The site on this archaeal NrdH-redoxin posed a problem of mixed chemistry. One part was a helix whose exposed tryptophan and isoleucines lay beside a histidine and a lysine. Next to it ran a loop in which a leucine sat among amides, a serine and open backbone groups. A binder had to cover the greasy surfaces without stranding the polar groups, since any polar group stripped of water needs a new hydrogen-bond partner.

The target sequence: MKILLYASPSDPWSDKAAKWLKKNKVEFEYLDVMDNHKLWIEVISKSNQLSTPVFDIDGKILVGFDEAQLSAVLT

The starting antibody Fv: VH: QVQLLQSGAELVRPGASVTLSCKASGYDIAKHFMHWVKQTPVRGLDWIGAFYQEEDFTASNQKVKGRAILTADKSSSTAYMELRSLTSEDSAVYYCTRGFLDFESAVWGTGTTVTVSS VL: DVLMTQTPLSLPVSLGGQASISCRSSQSVLFTPGASLLEWYLQKPGQSPKLLIYKASNRASGVPDRFSGSGSGTDFTLKISRVETEDLGVYYCFQNQILPFTFGGGTKLEIK

This is the structural model for those sequences.
């Protein structure tokens, strides 16, 4: 399972998302959109919007951090 | 100082194509989004799309997808919008404007009037 | 598409008075906490739109402090104190958070 987290370091929801994945021992790649214009374009292309966090879970895109939704996808 | 100078008025027939230009000065157009906006009295302002040259990235409104082609030429510092298969509904003023990631520095072009008439 | 609803459509005011314009989005336009991707523009007759406010509450360069923006997420307000003749025109809100980016229908500010 390949998990990408598009995040902004100053965003409390991005921080909550990363912490939740770590707490649940889920391996993921943290992608800081504030440092790289290419990551912005990836977020737009995958999610059609600019907010963070955005999850890419084996190609399935989730916008925002919702524990119930995220748990449902990871099972 | 950032300026966007748009090409002059266009009178075209239905079914034709038109290419509008937007010459930028004062910055590197390849590193900023360039947006195009349509204005009519009835519908007001409509976002058409955006182009980011350094990554060769286009985002466009579904309403004009396939008819509007957004490009830029860094060497001439000019952005272009080609609009194909024109109808009378394409008669409007078209603006170029610099990009959303520049939040506090949006600059608008002077506008180009396109009139589609048989 | 995110529907941007402006009220009122026409706003008559007295010179020196106050104006308040509402913009509501059908979906949240938050970018990060404390930053919504919501802009306000003024278009004077015969001119291009001019940016007044970005990220809901930040005045663009050269914009007088009698213009103020507020709101977050889905509800936004532009307030104009001490209205002057150069403030007359059509005001648009614009969200640039969710594609396609969308404008409000406009609010015409005019003298009573």
């Amino acid at each position: 399972m390949k998990i990408l987290l598009y995040a902004s370091p100053s965003d409390p929801w991005s921080d909550k998302a990363a912490k939740w994945l770590k707490k649940n021992k889920v391996e993921f790649e943290y992608l800081d959109v504030m440092d790289n214009h290419k990551l912005w374009i990836e977020v737009i292309s995958k999610s059609n919007q600019l907010s963070t966090p955005v999850f890419d879970i084996d190609g399935k895109i989730l916008v925002g951090f919702d524990e119930a939704q995220l748990s449902a996808v990871l099972t | 100082q950032v300026q966007l100078l748009q090409s002059g008025a266009e009178l075209v027939r239905p079914g034709a194509s038109v290419t509008l230009s937007c010459k930028a000065s004062g910055y590197d157009i390849a590193k900023h989004f360039m947006h195009w906006v349509k204005q009519t009295p009835v519908r007001g302002l409509d976002w058409i799309g955006a182009f980011y040259q350094e990554e060769d990235f286009t985002a466009s409104n579904q309403k004009v997808k396939g008819r509007a082609i957004l490009t830029a030429d860094k060497s001439s510092s000019t952005a272009y919008m080609e609009l194909r298969s024109l109808t009378s509904e394409d008669s409007a003023v078209y603006y170029c404007t610099r990009g959303f990631l520049d939040f506090e520095s949006a600059v608008w072009g002077t506008g180009t009037t396109v009139t589609v008439s048989s | 598409d995110v529907l941007m609803t402006q009220t009122p459509l026409s706003l008559p005011v007295s010179l020196g008075g106050q104006a308040s314009i509402s913009c509501r989005s059908s979906q949240s336009v938050l970018f990060t906490p404390g930053a919504s991707l919501l802009e306000w523009y003024l278009q004077k007759p015969g001119q291009s739109p001019k940016l007044l406010i970005y990220k809901a509450s930040n005045r663009a360069s050269g914009v007088p402090d009698r213009f103020s923006g507020s709101g977050s997420g889905t509800d936004f307000t532009l307030k104009i104190s001490r209205v002057e003749t150069e403030d007359l025109g059509v005001y648009y809100c614009f969200q640039n958070q969710i594609l396609p980016f969308t404008f409000g229908g406009g609010t015409k500010l005019e003298i009573k």

Residues are numbered sequentially along each chain, not by an antibody numbering scheme. Binder residues are marked VH or VL. Every structure and every effect on binding described here was computed, and none was measured.

At the start, VH faced the target helix from His37 to Ile44. VL met the target loop from Asn48 to Ser51 and also reached Trp40, Asp11 and Pro12. Each round changed the best design so far and was compared with it.

## Round 1: VL Leu37Phe

VL Leu37, in CDR-L1, only grazed target Leu50. Replacing it with phenylalanine gave a predicted gain, and the change was kept.

The new ring lay properly against Leu50. Elsewhere, the backbone of VH Lys31 gained a hydrogen bond to target His37, while VL Phe31 and VL Pro33 reached target Val63 and Trp13, respectively. The larger, flatter side chain probably filled space beside a hydrophobic patch that leucine had left partly uncovered.

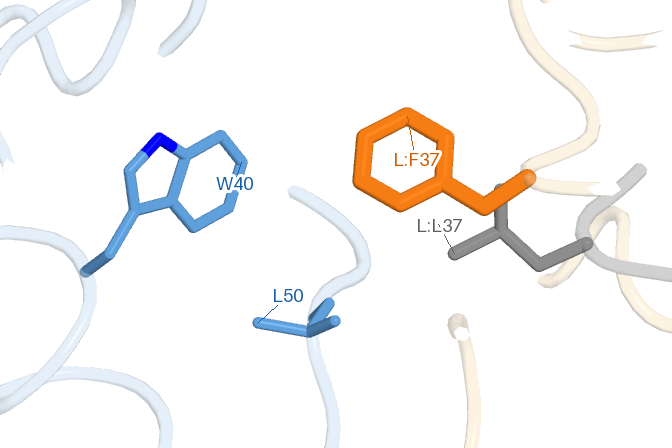
VL Leu37Phe is shown near target Trp40 and Leu50, with the old side chain in gray, the new one in orange and the target residues in blue. In every panel, a dashed line is a polar contact in that particular model; a bond that most other predictions lack is treated as absent in the text.

## Round 2: VH Glu55Tyr

In CDR-H2, VH Glu55 rested against target Lys38 and Ile41. Tyrosine in its place produced a predicted gain and was carried forward.

Tyr55 touched the same residues. Across the interface, VL Phe31 traded target Val63 for Leu50, VL Thr32 traded target Trp13 for Asp11, and VL Gln97 gained a hydrogen bond to target Gln49. A glutamate beside a lysine might look ideal, but much of a lysine side chain is hydrocarbon. An aromatic ring probably covered that stalk and the neighbouring isoleucine better than a carboxylate could.

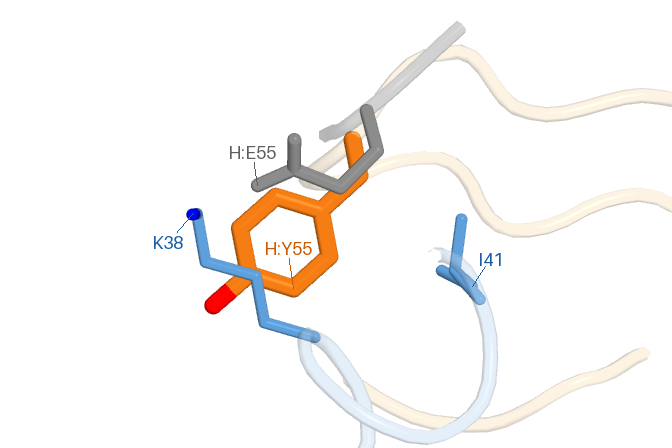
VH Glu55Tyr is shown with target Lys38 and Ile41.

## Round 3: VL Ile98Tyr + Leu99Ser

These changes fell side by side in CDR-L3. VL Ile98 brushed target Asn48 and Gln49. VL Leu99 leaned on target Ile44 and Asn48, and its backbone hydrogen-bonded to Asn48. The pair brought a large predicted loss and was discarded.

The variant could not be placed reliably on the target, so no new contacts could be read. Serine may have removed hydrophobic support for the backbone pairing, or tyrosine may have crowded the loop. The two effects could not be separated.

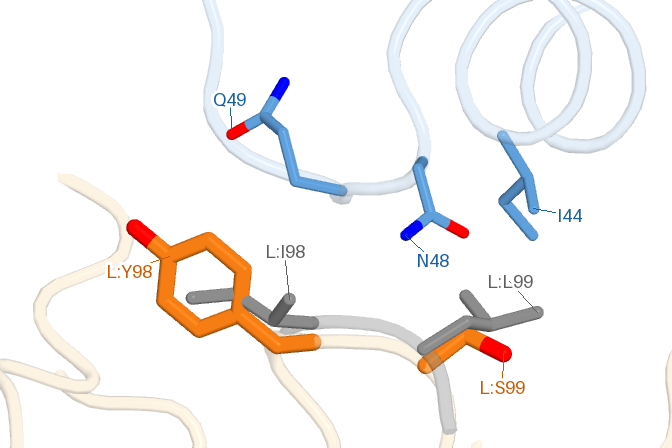
VL Ile98Tyr + Leu99Ser is shown with target Ile44, Asn48 and Gln49.

## Round 4: VL Gln97Asn

VL Gln97, also in CDR-L3, hydrogen-bonded to target Gln49, paired backbone to backbone with Leu50, and lay against Leu50 and Ser51. Shortening it to asparagine left predicted binding essentially unchanged, so glutamine stayed.

Asn97 kept the backbone pairing and formed hydrogen bonds to the backbone of Leu50 and Ser51 and to the Ser51 side chain. The backbone of VL Leu30 also bonded to Ser51. However, the bond to Gln49 and the old packing disappeared, and VL Leu99 no longer rested on target Asn48. The new interactions apparently just paid for those given up.

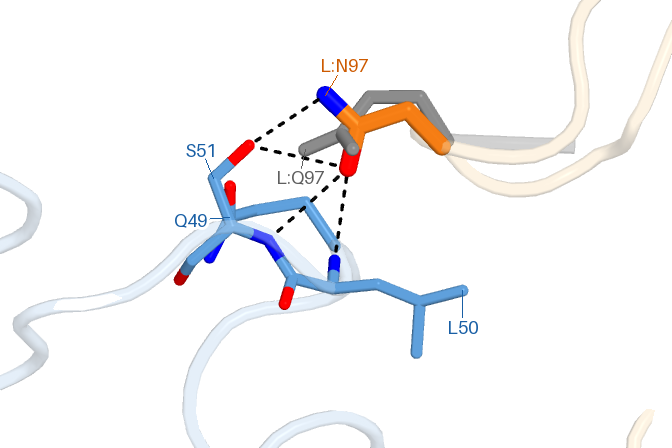
VL Gln97Asn is shown with target Gln49, Leu50 and Ser51.

## Round 5: VH Lys31Thr + His32Gln

In CDR-H1, VH Lys31 hydrogen-bonded through its backbone to target His37, which VH His32 only skimmed. Changing both made no appreciable difference to the prediction, and neither was kept.

Both new residues touched His37 only lightly, and VL Phe31 lost contact with target Leu50. The backbone bond had vanished at no evident cost, suggesting that this edge of the interface carried little load.

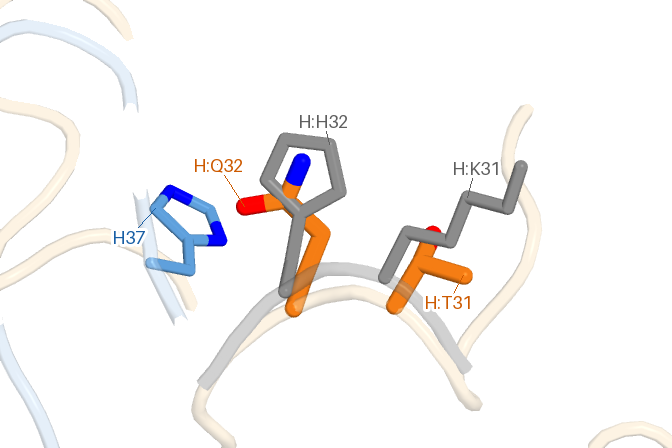
VH Lys31Thr + His32Gln is shown with target His37.

## Round 6: VL Phe31Met + Gln97Asn

VL Phe31, in CDR-L1, sat against target Leu50 and Ser51. VL Gln97 touched the same residues and hydrogen-bonded to Gln49 and the Leu50 backbone. Changing them together yielded a predicted gain, and this variant became the best design so far.

Met31 made only a glancing contact with target Met34. Asn97 formed the network seen in round 4, and the VL Leu30 backbone again bonded to Ser51. VL Ile98 now lay against target Gln49, VL Phe101 shifted from target Leu50 to Ile44, and VL Pro33 left target Trp13.

Asparagine alone had been neutral, so the methionine mattered, either by itself or in combination. Removing the rigid ring may have let the target loop settle against its new hydrogen-bond partners, but Phe31Met was never tried alone.

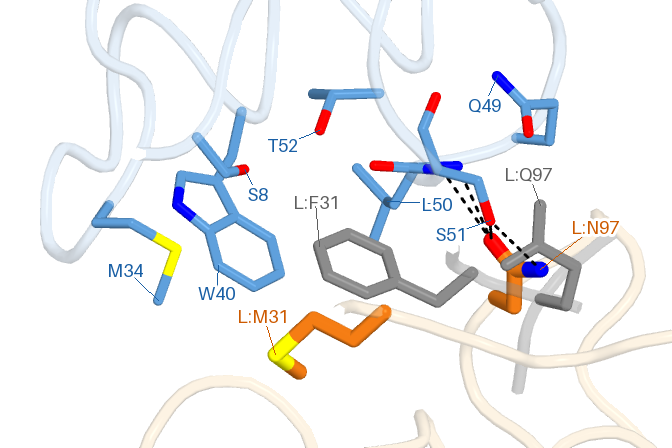
VL Phe31Met + Gln97Asn is shown with nearby target residues, including Met34, Trp40, Gln49, Leu50 and Ser51.

## Round 7: VH Gln53Leu

VH Gln53, in CDR-H2, had no persistent contact with the target. With leucine there, the prediction held level, and the change was dropped.

Leucine found no partner either. Although its neighbour VH Tyr52 lay on the target helix, this position seemed to offer no target surface to bury.

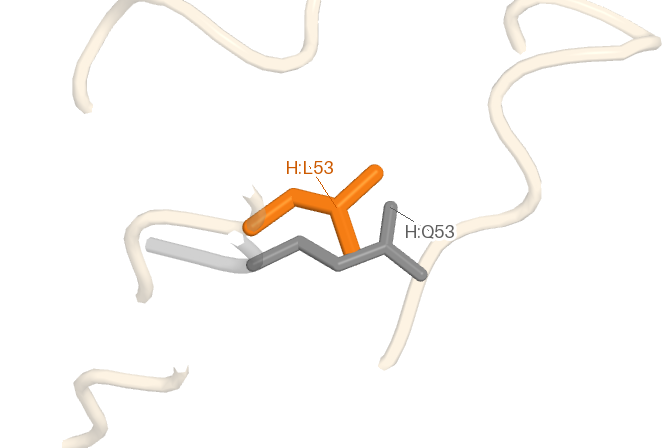
VH Gln53Leu is shown, with no target residue near enough to draw.

## Round 8: VH Phe103Trp

VH Phe103, in CDR-H3, did not engage the target consistently. Enlarging it to tryptophan brought neither a predicted gain nor a loss, so phenylalanine remained.

Target Trp40 was nearby, but the bigger ring formed no lasting contact with it. Proximity to an aromatic residue was apparently not enough.

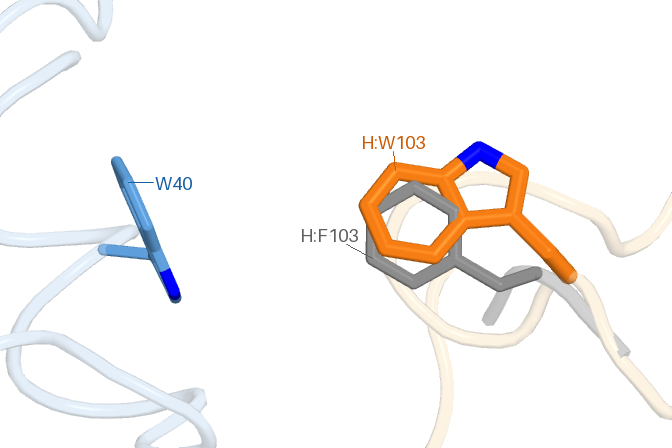
VH Phe103Trp is shown with target Trp40.

## Round 9: VL Ala35Ser

VL Ala35, in CDR-L1, stood clear of the target. Serine had no real effect on predicted binding and was not adopted.

The added hydroxyl also stayed away from the target, presumably with no partner there within reach.

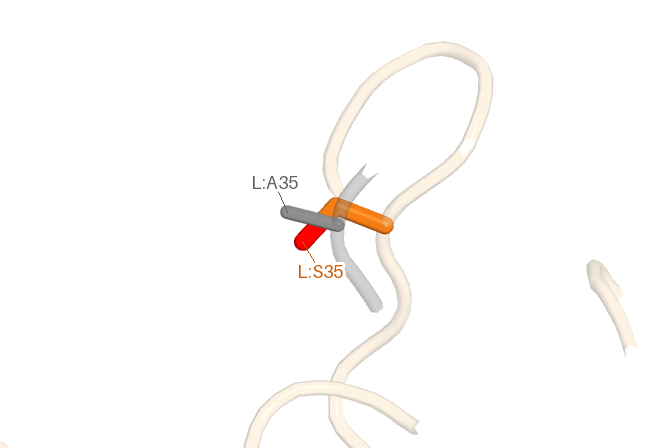
VL Ala35Ser is shown, with the target too distant to appear.

## Round 10: VL Val29Leu

VL Val29, another CDR-L1 residue, had no regular partner on the target. The leucine variant came out about even in the prediction and was set aside.

Leu29 just reached target Ser51, while VL Ile98 and VL Leu99 lost their packing against target Gln49 and Asn48, respectively. These shifts were apparently too small to matter.

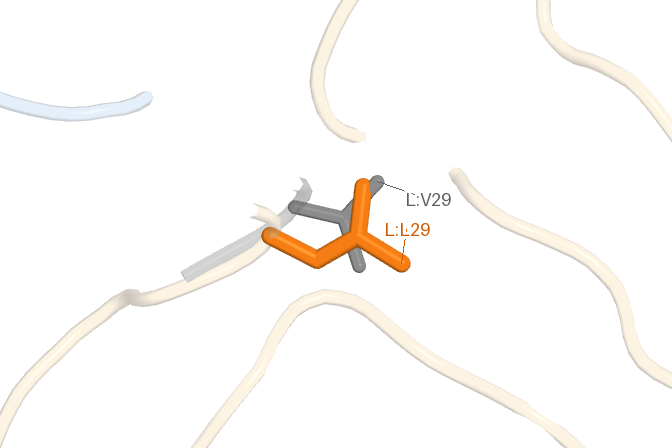
VL Val29Leu is shown without target residues, as none lay close enough.

## Round 11: VH Phe57Thr

VH Phe57, in CDR-H2, covered target Ile41 and Ile44. A large predicted loss followed its replacement by threonine, and phenylalanine was retained.

The variant had no dependable bound arrangement. The two isoleucines lay about one helical turn apart, forming a hydrophobic ridge that a phenyl ring could span. Threonine was probably too short and too polar to do the same.

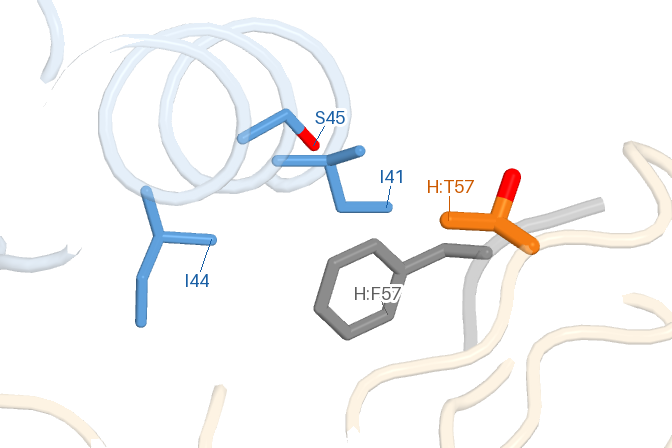
VH Phe57Thr is shown laid onto the earlier design's pose, with target Ile41, Ile44 and Ser45.

## Round 12: VL Val29Leu + Asn96Leu

VL Val29 lacked a stable target contact, and VL Asn96, in CDR-L3, only brushed target Leu50. Making both leucine left the prediction where it had been, and the pair was not kept.

Leu29 grazed target Ser51, and Leu96 was no more engaged with Leu50 than asparagine had been. The extra hydrocarbon probably buried little target surface.

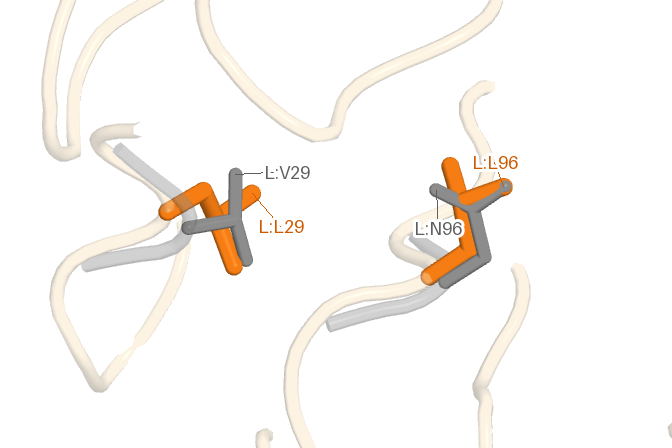
VL Val29Leu + Asn96Leu is shown, with no target residue in drawing range.

## Round 13: VH Tyr52Trp + Leu101Pro

VH Tyr52, in CDR-H2, hydrogen-bonded to target His37 and lay against His37 and Ile41. VH Leu101, in CDR-H3, bridged target Trp40 and Leu50. The double change caused a large predicted loss and was rejected.

Trp52 kept the packing but lost the hydrogen bond, and Pro101 touched Trp40 but no longer Leu50. VH Phe100 gained contact with Trp40, while VL Ile98 left target Gln49 and VL Phe101 left target Ile44. The missing hydroxyl, the broken hydrophobic bridge or proline's constraint on the loop could each have contributed.

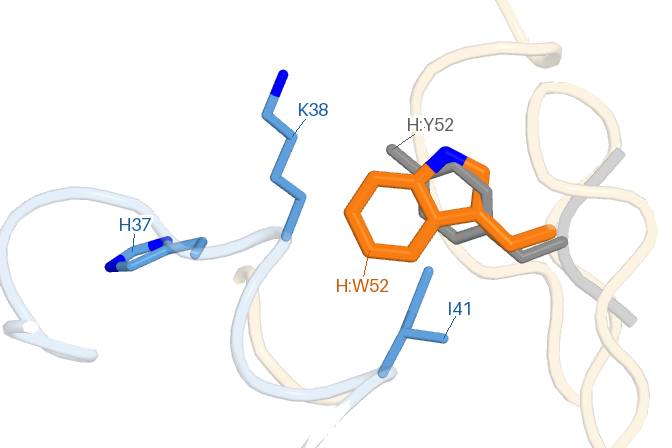
VH Tyr52Trp is shown with target His37, Lys38 and Ile41.

## Round 14: VH Tyr52Lys

VH Tyr52, with its hydrogen bond to target His37 and its ring against His37 and Ile41, was next changed to lysine alone. The result was a large predicted loss, so tyrosine stayed.

Lys52 still hydrogen-bonded to His37 but no longer lay against either residue. A hydrogen bond alone thus appeared insufficient, and bringing a charge near Ile41 may have added a penalty. Of the residues tried here, only tyrosine supplied both the bond and the packing.

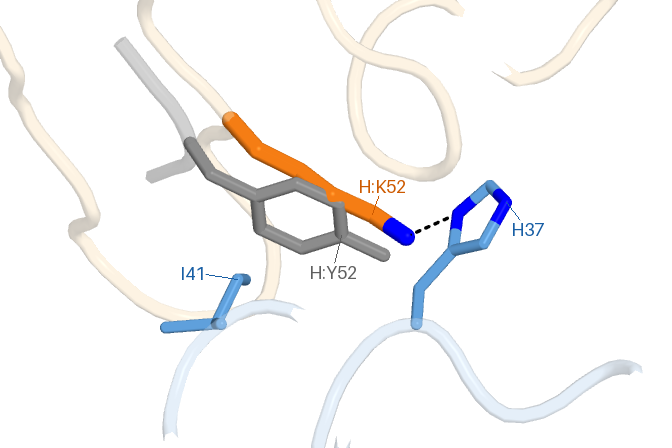
VH Tyr52Lys is shown with target His37 and Ile41.

## Round 15: VH Tyr55Glu

VH Tyr55 lay against target Lys38 and Ile41. Returning it to glutamate gave a predicted loss, and tyrosine was kept.

Glu55 touched the same residues, while VL Leu99 lost its packing against target Asn48. The result agreed with round 2 in a changed background, supporting the inference that this surface suited a ring better than a negative charge.

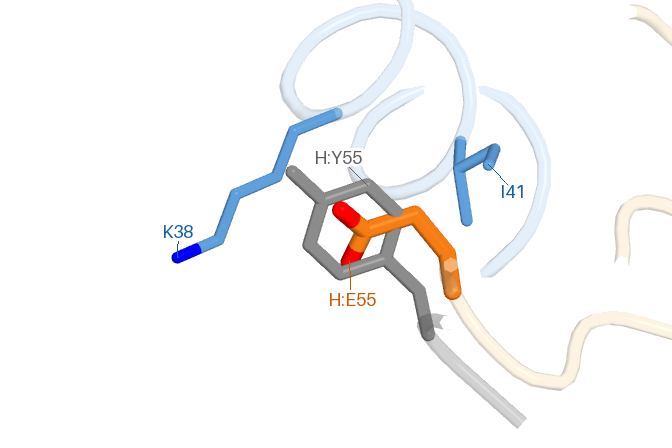
VH Tyr55Glu is shown with target Lys38 and Ile41.

## Round 16: VH Glu104Asp + VL Asn96Leu

VH Glu104, in CDR-H3, made no sustained target contact, and VL Asn96 skimmed target Leu50. Predicted binding was about the same after both changes, and neither was adopted.

Asp104 remained unengaged and Leu96 again touched Leu50 only faintly, so both positions seemed peripheral.

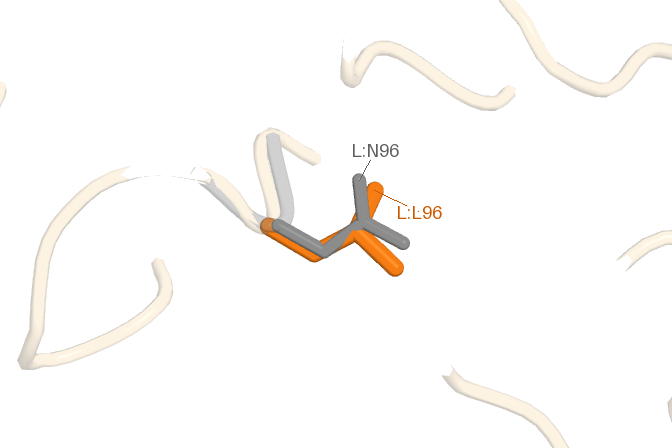
VL Asn96Leu is shown, with no target residue close enough to include.

## What the predictions favor

The best design overall was the one from round 6, carrying VH Glu55Tyr and VL Phe31Met + Leu37Phe + Gln97Asn. It showed a large predicted gain over the start, with a confidently modelled interface.

Its sequence: VH: QVQLLQSGAELVRPGASVTLSCKASGYDIAKHFMHWVKQTPVRGLDWIGAFYQEYDFTASNQKVKGRAILTADKSSSTAYMELRSLTSEDSAVYYCTRGFLDFESAVWGTGTTVTVSS VL: DVLMTQTPLSLPVSLGGQASISCRSSQSVLMTPGASFLEWYLQKPGQSPKLLIYKASNRASGVPDRFSGSGSGTDFTLKISRVETEDLGVYYCFQNNILPFTFGGGTKLEIK

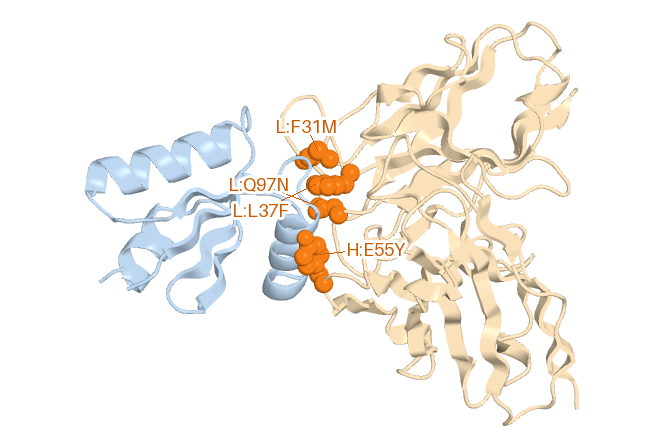
The whole final complex is shown with the target in pale blue, the binder in pale orange and the side chains that differ from the start as orange spheres.

Along the target helix, the predictions favored aromatic cover: VH Tyr52 for both a ring and a hydrogen bond at His37, VH Tyr55 over Lys38 and Ile41, and VH Phe57 across Ile41 and Ile44. Target Trp40 and Leu50 were covered by hydrophobic side chains, with phenylalanine preferred to leucine at VL 37 and leucine retained at VH 101.

At the target loop, the favored design matched polar groups. VL Asn97 bonded to Leu50 and Ser51, an arrangement that came with a gain only alongside VL Met31. VL Leu99 paired its backbone with Asn48 while resting on Ile44, and VL Ile98 lay against Gln49.

The predictions argued against charged residues at VH 52 and 55 and a small polar one at VH 57. They also disfavored the pairs VL Ile98Tyr + Leu99Ser and VH Tyr52Trp + Leu101Pro, whose members were not tested separately. Added bulk or hydrophobicity brought no predicted benefit where the new side chain still failed to settle against the target.